Student: What chemical problem does a minibinder face on this thioredoxin domain-containing protein from Streptomyces?

Tutor: The site is largely helical, with exposed hydrophobic side chains among many acidic ones and a few basic ones. A binder has to cover the greasy patches without stranding the charges beside them. Every structure and outcome here is a computed prediction, not a measurement.

Student: The target sequence is: MSDSTITPASPVVLEAWFDLQCPDCFQALDDVRALREKYGDRIDVQLRHFPLEKNKHAYAAAQAAEEAAEQGKDWPYVEALLARTADLRDRGEPVLLEVAAELGLDAEEFDTALIDGRHLLTVDADQAEGKAIKVTGTPTYVVAGERLDGGKSQEGLRARIEEIVDRLLAGDAAY

The starting binder, with two helices, is: SSARIREEARPFFYGLFQLYLYFRRRGDDDDDDDDGDNAAREAEMILELLEYFRELFRDYLRRRR

Computed backbone of the complex, before any changes:
Amino acid sequence: MSDSTITPASPVVLEAWFDLQCPDCFQALDDVRALREKYGDRIDVQLRHFPLEKNKHAYAAAQAAEEAAEQGKDWPYVEALLARTADLRDRGEPVLLEVAAELGLDAEEFDTALIDGRHLLTVDADQAEGKAIKVTGTPTYVVAGERLDGGKSQEGLRARIEEIVDRLLAGDAAY
Amino acid sequence: SSARIREEARPFFYGLFQLYLYFRRRGDDDDDDDDGDNAAREAEMILELLEYFRELFRDYLRRRR
């Protein structure tokens, strides 16, 4: 532990359980950006899908994010889409395609993926796991097996995440 | 055209997705009663239909190229 330039063999995984129509998840992007800036390659923020039943377009949005990830633009797509949650609520699938076009994705393949449901099982498996670990709202974070609800203040939630990550990085030889 | 076929397929797949979600949500009952089991079976059948029609749809679009 005397050399702060030595990083662990694998990053700390932070699961971000998001609904992509949820405005609170847009607010959570500030924390995601801050955590990435602070920890760099020592943290891996992974999107996990938890589309809420009340959000009519969230399931389609999750599938869209999976297609964007397959085309190499996972977090850029998620961030751009979350900036438009009211528009997504009101207009639905056209917004998903507009964001894909803004990012230069393959529009024809993207539209085909939204129609044919090729990412359905991935989204479904995430939602099922989220229910099994008692995710009930979004955003919810999971790190080192600890589930942290997005209902706490952003300052308190990020500070708690940092506490856990710092502890894991300080003890990385045991992992 | 490819655009016309997509516009015709879109409401069809959307309808199947909504039906899948309807039965999947009813099948999420942890109590494992007969209604939950039947809904889970219906959701599985719809998923099989989705996979079948996805293959036909992608096959058609591929030939359109």

What happens with R24E in helix 1 and E51P in helix 2?

Tutor: That mutant is far inferior to the start by the score, and has no reliable pose. Binder Arg24 forms a salt bridge with target Asp124, which glutamate would probably repel. Binder Glu51 only grazes target Leu121, but proline could disrupt its helix. Either mutation could be responsible, and the start remains the working design.

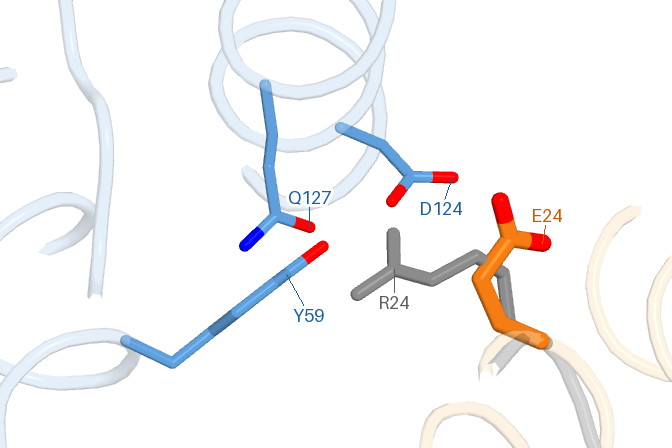
R24E laid onto the earlier pose near target Tyr59, Asp124 and Gln127, with the old side chain gray, the new one orange and target residues blue. Here and below, any dashes link polar atoms that lie close in one sampled model; the text goes by what most predictions agree on, which may be fewer bonds.

Student: What about F13V in helix 1?

Tutor: By the score it is far inferior. The binder's Phe13 lies against target Ile115 and Asp116, and with valine the complex cannot be modelled with confidence. Valine is hydrophobic too, but probably too short to cover the surface that the ring does.

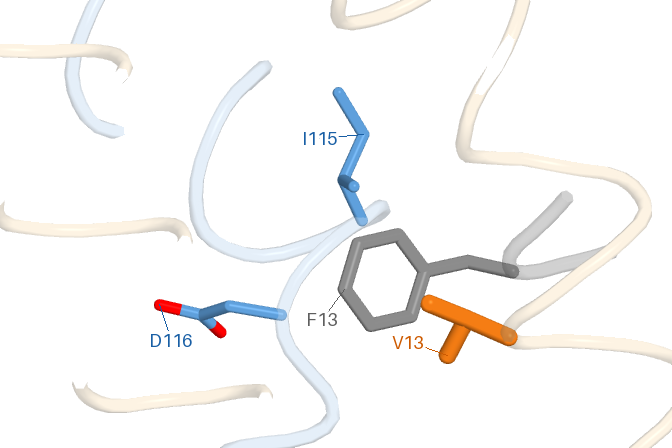
F13V beside target Ile115 and Asp116.

Student: And L61F in helix 2?

Tutor: Inferior by the score, so the start stays. Binder Leu61 just brushes target Thr112, while phenylalanine finds no lasting contact, although binder Arg58 now rests against target Arg118. The ring may add bulk without finding a partner, but these small changes explain little.

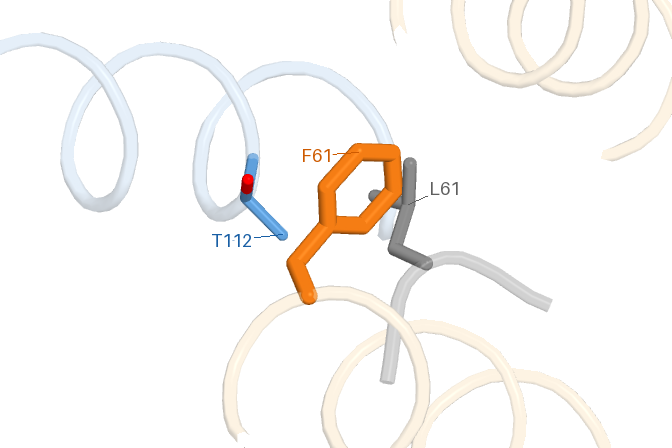
L61F near target Thr112.

Student: How does L21I in helix 1 fare?

Tutor: It is superior by the score and becomes the working design. Both leucine and isoleucine sit against target Tyr59, a ring well suited to a hydrocarbon neighbour. Branching closer to the backbone may improve the fit, though the unchanged partner doesn't establish that.

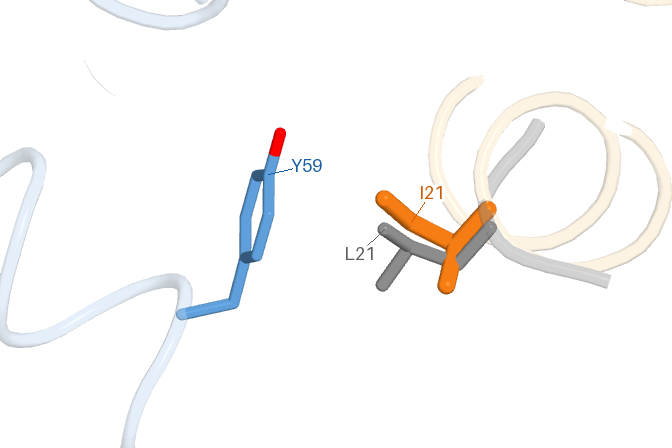
L21I beside target Tyr59.

Student: What does F17Y do in the same helix?

Tutor: This mutant is inferior to the working design by the score. Binder Phe17 leans on target Leu120. Tyrosine keeps that contact and adds a hydrogen bond to target Gln63. Perhaps the bond fails to repay the cost of taking the hydroxyl out of water, or the longer side chain fits awkwardly.

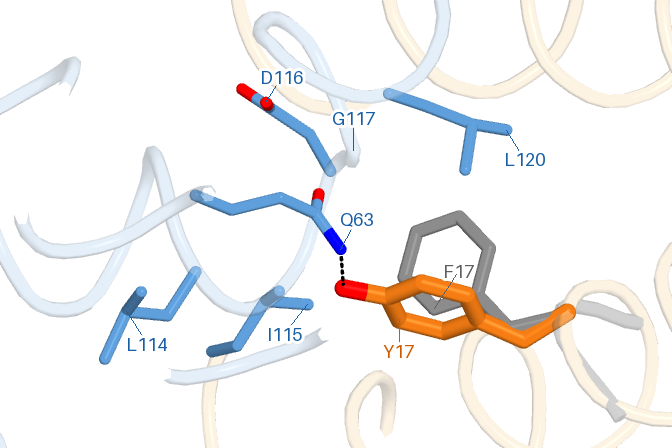
F17Y with target Gln63, Gly117 and Leu120 among the surrounding residues.

Student: Suppose A9R, F17L and R24S are combined in helix 1.

Tutor: The combination is far inferior by the score, with no dependable pose. In the working design, binder Ala9 skims target Ile115, binder Phe17 meets target Leu120, and binder Arg24 now only lightly touches target Asp124. The mutations add a bulky charge, remove a ring and take a positive charge from near an acid. Their effects can't be separated.

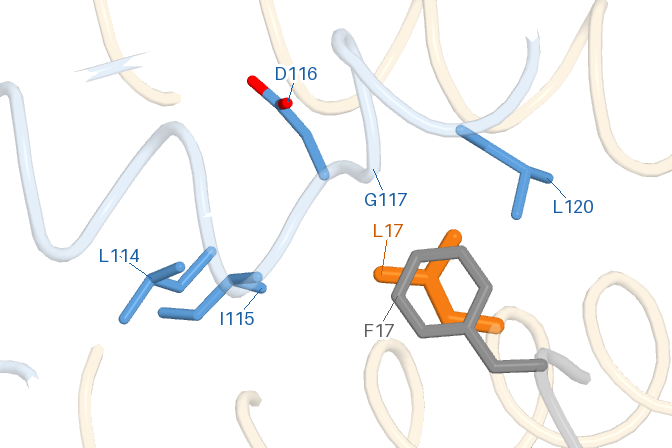
F17L laid onto the earlier pose near target Ile115, Gly117 and Leu120.

Student: What about F17M in helix 1 with M45L in helix 2?

Tutor: Superior by the score, and both mutations pass into the working design. Where binder Phe17 touched target Leu120, methionine settles against target Gly117. A flexible, nonpolar chain may suit the backbone that glycine leaves exposed. Binder position 45 has no persistent target contact with either residue, but leucine could affect the binder's own packing, so the credit belongs to the pair. Binder Arg24 also comes near the like-charged target Lys131.

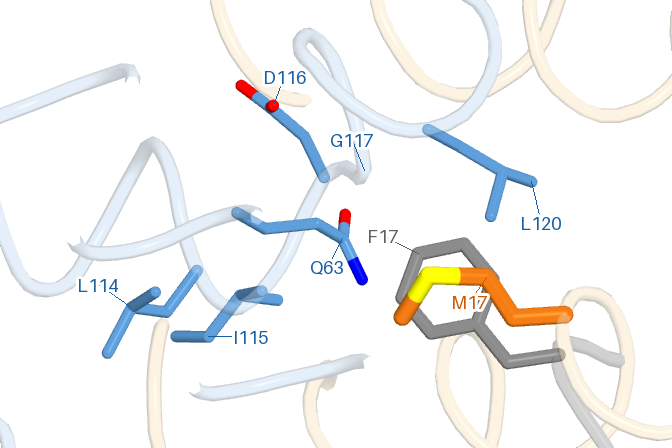
F17M with target Gln63, Gly117 and Leu120 among the surrounding residues.

Student: And R54N with L61Q, both in helix 2?

Tutor: Together they are far inferior by the score, and the pose becomes uncertain. Binder Arg54 hydrogen-bonds to the backbone of target Asp116 and Gly117, forms a salt bridge with Asp116, and lies against that residue and target Arg118. Asparagine has neither the reach nor the charge to copy this. Binder Leu61 has only its faint contact with target Thr112, so I suspect R54N, though it isn't isolated.

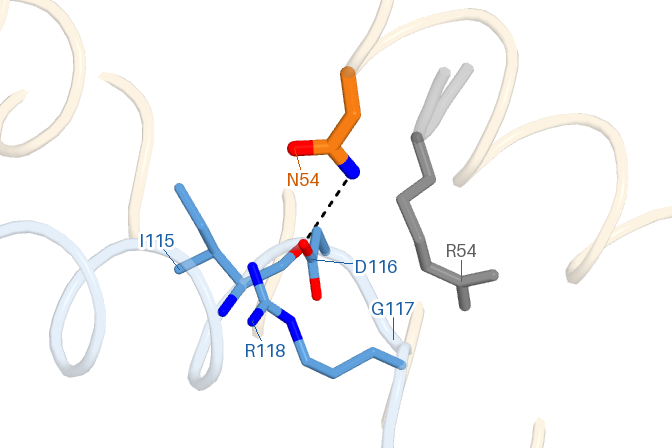
R54N near target Asp116, Gly117 and Arg118.

Student: How do D35E, D37E and L47A in helix 2 turn out?

Tutor: This mutant is superior by the score, so all three are carried forward. Binder positions 35 and 37 make no regular target contact before or after, though glutamate generally favors a helix more than aspartate does. Binder Ala47 still touches target Leu121, as leucine did, and its smaller size may let the surfaces settle together. Meanwhile binder Arg24 loses hydrogen bonds to target Tyr59 and Gln127 but leaves the vicinity of target Lys131. No single mutation can claim the gain.

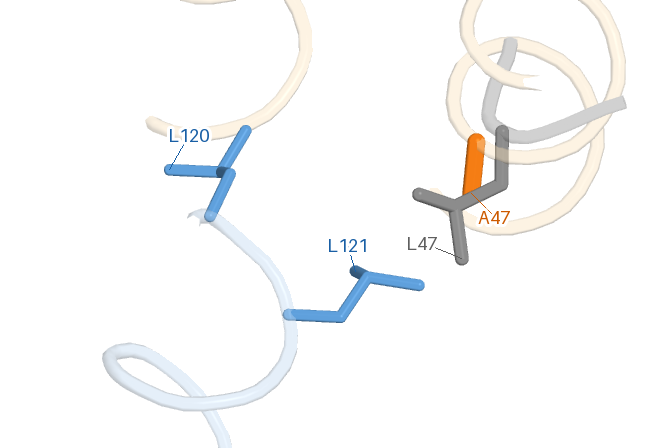
L47A beside target Leu120 and Leu121.

Student: What comes of S2V and I5V in helix 1 with A43R in helix 2?

Tutor: They are about level by the score, and the working design stays. Binder Ser2 grazes target Glu108, a contact valine drops, while binder positions 5 and 43 hold no steady contact either way. Binder Arg6 gains a hydrogen bond to target Thr112, and binder Arg24 stops packing against target Asp124. The mutated positions seem peripheral.

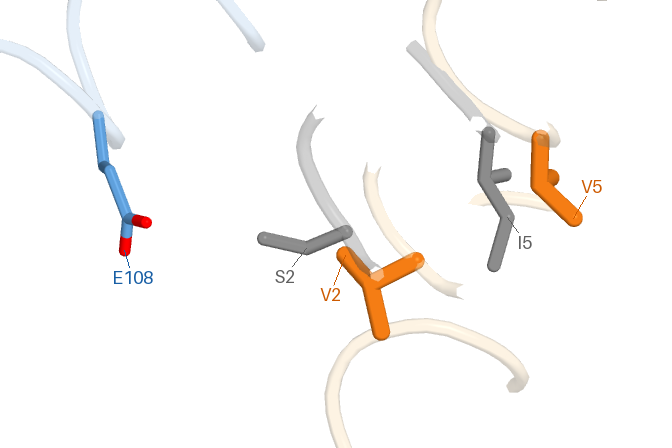
S2V and I5V near target Glu108.

Student: What about R10M and D28W in helix 1?

Tutor: By the score this pair is far inferior, and no trustworthy pose emerges. Binder Arg10 forms salt bridges with target Glu93 and Asp111 while lying against target Ile115, and binder Asp28 pairs with target Lys131. Methionine and tryptophan can replace none of those salt bridges, which plausibly helped to align the helix.

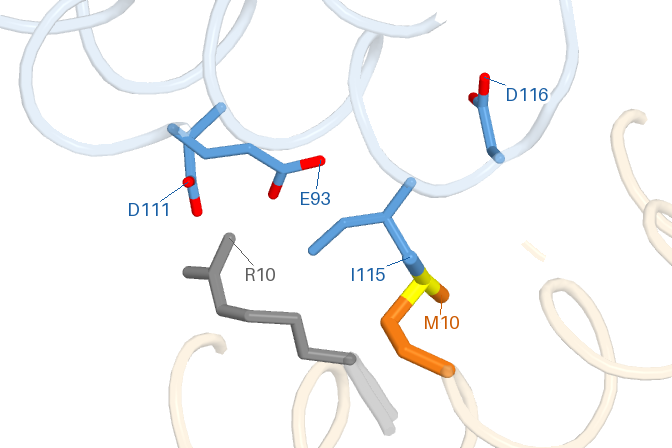
R10M near target Glu93, Asp111 and Ile115.

Student: And R41A in helix 2?

Tutor: It is roughly equivalent by the score and isn't adopted. Neither arginine nor alanine engages the target consistently, so this particular positive charge appears dispensable.

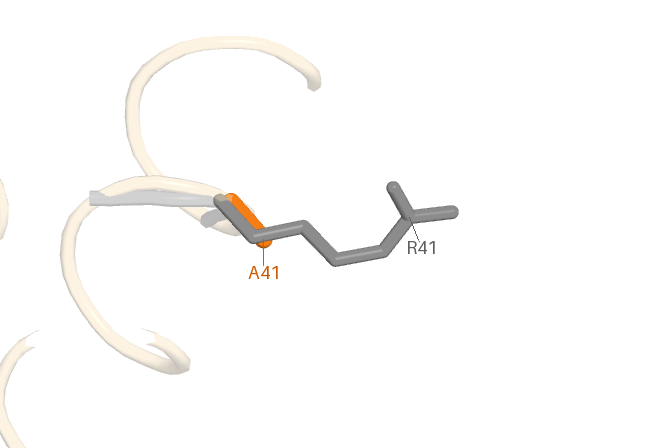
R41A, with no target residue close enough to be drawn.

Student: What happens with R6Y in helix 1, plus A47S and L61A in helix 2?

Tutor: The result is far inferior by the score. Binder Arg6 lies along target Asp111, Thr112 and Ile115, with a salt bridge to Asp111. Tyrosine loses the bridge and touches target Thr112 and Asp116. Binder Ser47 still meets target Leu121, now with a polar group, and binder Ala61 no longer reaches target Thr112.

Elsewhere, binder Ala3 gains packing and a backbone hydrogen bond with target Glu108. However, binder Met17 and Ile21 leave target Leu120, and binder Phe57 leaves target Thr112. The loss seems to spread across the interface, and any of the mutations may contribute.

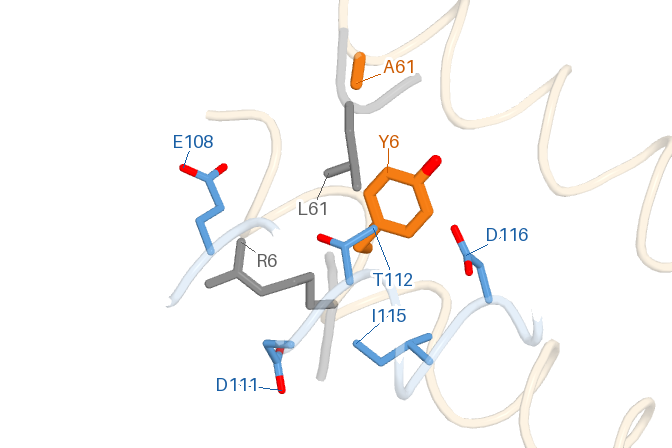
R6Y and L61A near target Asp111, Thr112, Ile115 and Asp116.

Student: What does R54P do in helix 2?

Tutor: It proves far inferior by the score. Proline keeps none of binder Arg54's contacts with target Asp116, Gly117 and Arg118, and the pose shifts. Binder Leu50 meets target Leu121, but binder Tyr20 and Ile21 come off target Leu120. Proline may also distort the helix. Like asparagine, though, it cannot make arginine's long, charged connection, which may explain both results.

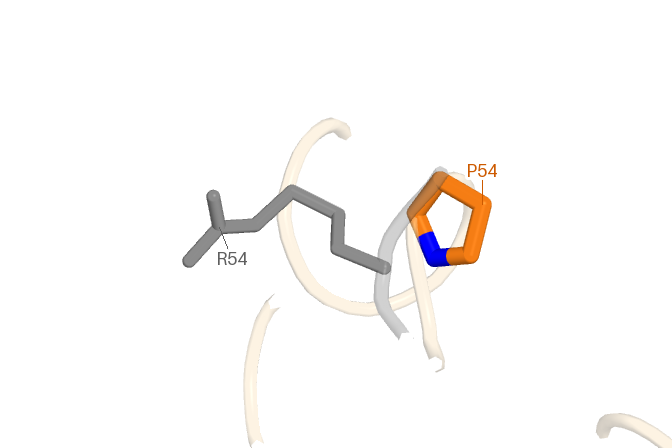
R54P with the old binder laid onto the new pose, and no target residue close enough to be drawn.

Student: How about R10Q in helix 1?

Tutor: Inferior by the score. Glutamine keeps the contact with target Ile115 but loses the salt bridges to target Glu93 and Asp111. Binder Arg6 gains a hydrogen bond to target Thr112, and binder Glu7 moves clear of the like-charged Asp111, yet these don't compensate. Together with the methionine mutant, this suggests that the charge at position 10 matters.

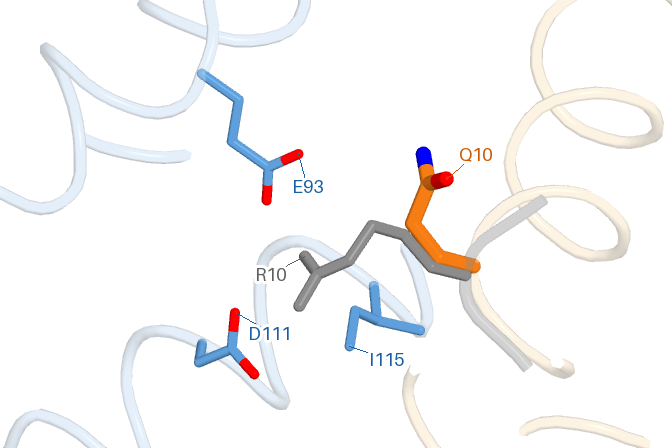
R10Q near target Glu93, Asp111 and Ile115.

Student: And Y20H in helix 1?

Tutor: The score leaves it about even, so tyrosine stays. Binder Tyr20 covers target Leu120, Leu121 and Asp124 and hydrogen-bonds to Asp124. Histidine, also a polar ring, keeps all of this except the Leu121 contact. Binder Met17 and Ala47 lose their contacts with the target leucines, while binder Arg24 and Arg25 gain hydrogen bonds to the target backbone and Arg25 reaches target Tyr59. The gains and losses may cancel.

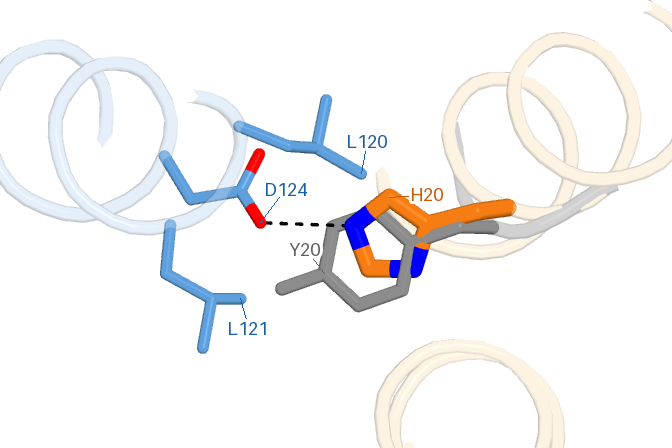
Y20H beside target Leu120, Leu121 and Asp124.

Student: Which design is best overall?

Tutor: The one carrying F17M, L21I, D35E, D37E, M45L and L47A. It is far superior to the start by the score, and its interface is predicted with confidence.

Its sequence is: SSARIREEARPFFYGLMQLYIYFRRRGDDDDDDDEGENAAREAELIAELLEYFRELFRDYLRRRR

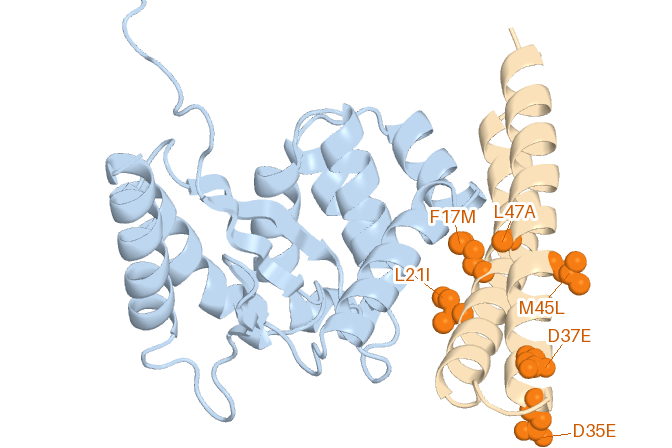
The whole final complex, with the target pale blue, the binder pale orange and the side chains that differ from the start as orange spheres.

Student: So what does this target want from a binder?

Tutor: The predictions favor a hydrophobic centre bordered by matched charges. Binder Phe13 and Phe57 cover target Ile115 and Asp116, although only Phe13 is tested by mutation. Binder Met17 and Ile21 supply nonpolar contact across target Gly117, Leu120 and Tyr59. Binder position 20 suits a ring that can hydrogen-bond to target Asp124, and alanine suffices at 47, opposite target Leu121.

Around that centre, the predictions favor binder Arg10 against target Glu93 and Asp111, and binder Arg54 against target Asp116 and the neighbouring backbone. Binder Arg6, Arg24, Arg25 and Asp28 pair with target Asp111, Asp124, Glu53 and Lys131 respectively, though their individual worth is untested.

The predictions argue against shrinking binder Phe13 to valine, neutralizing Arg10, or placing proline at 54, tyrosine at 17 or phenylalanine at 61. An added hydrogen bond alone is no guarantee of better predicted binding.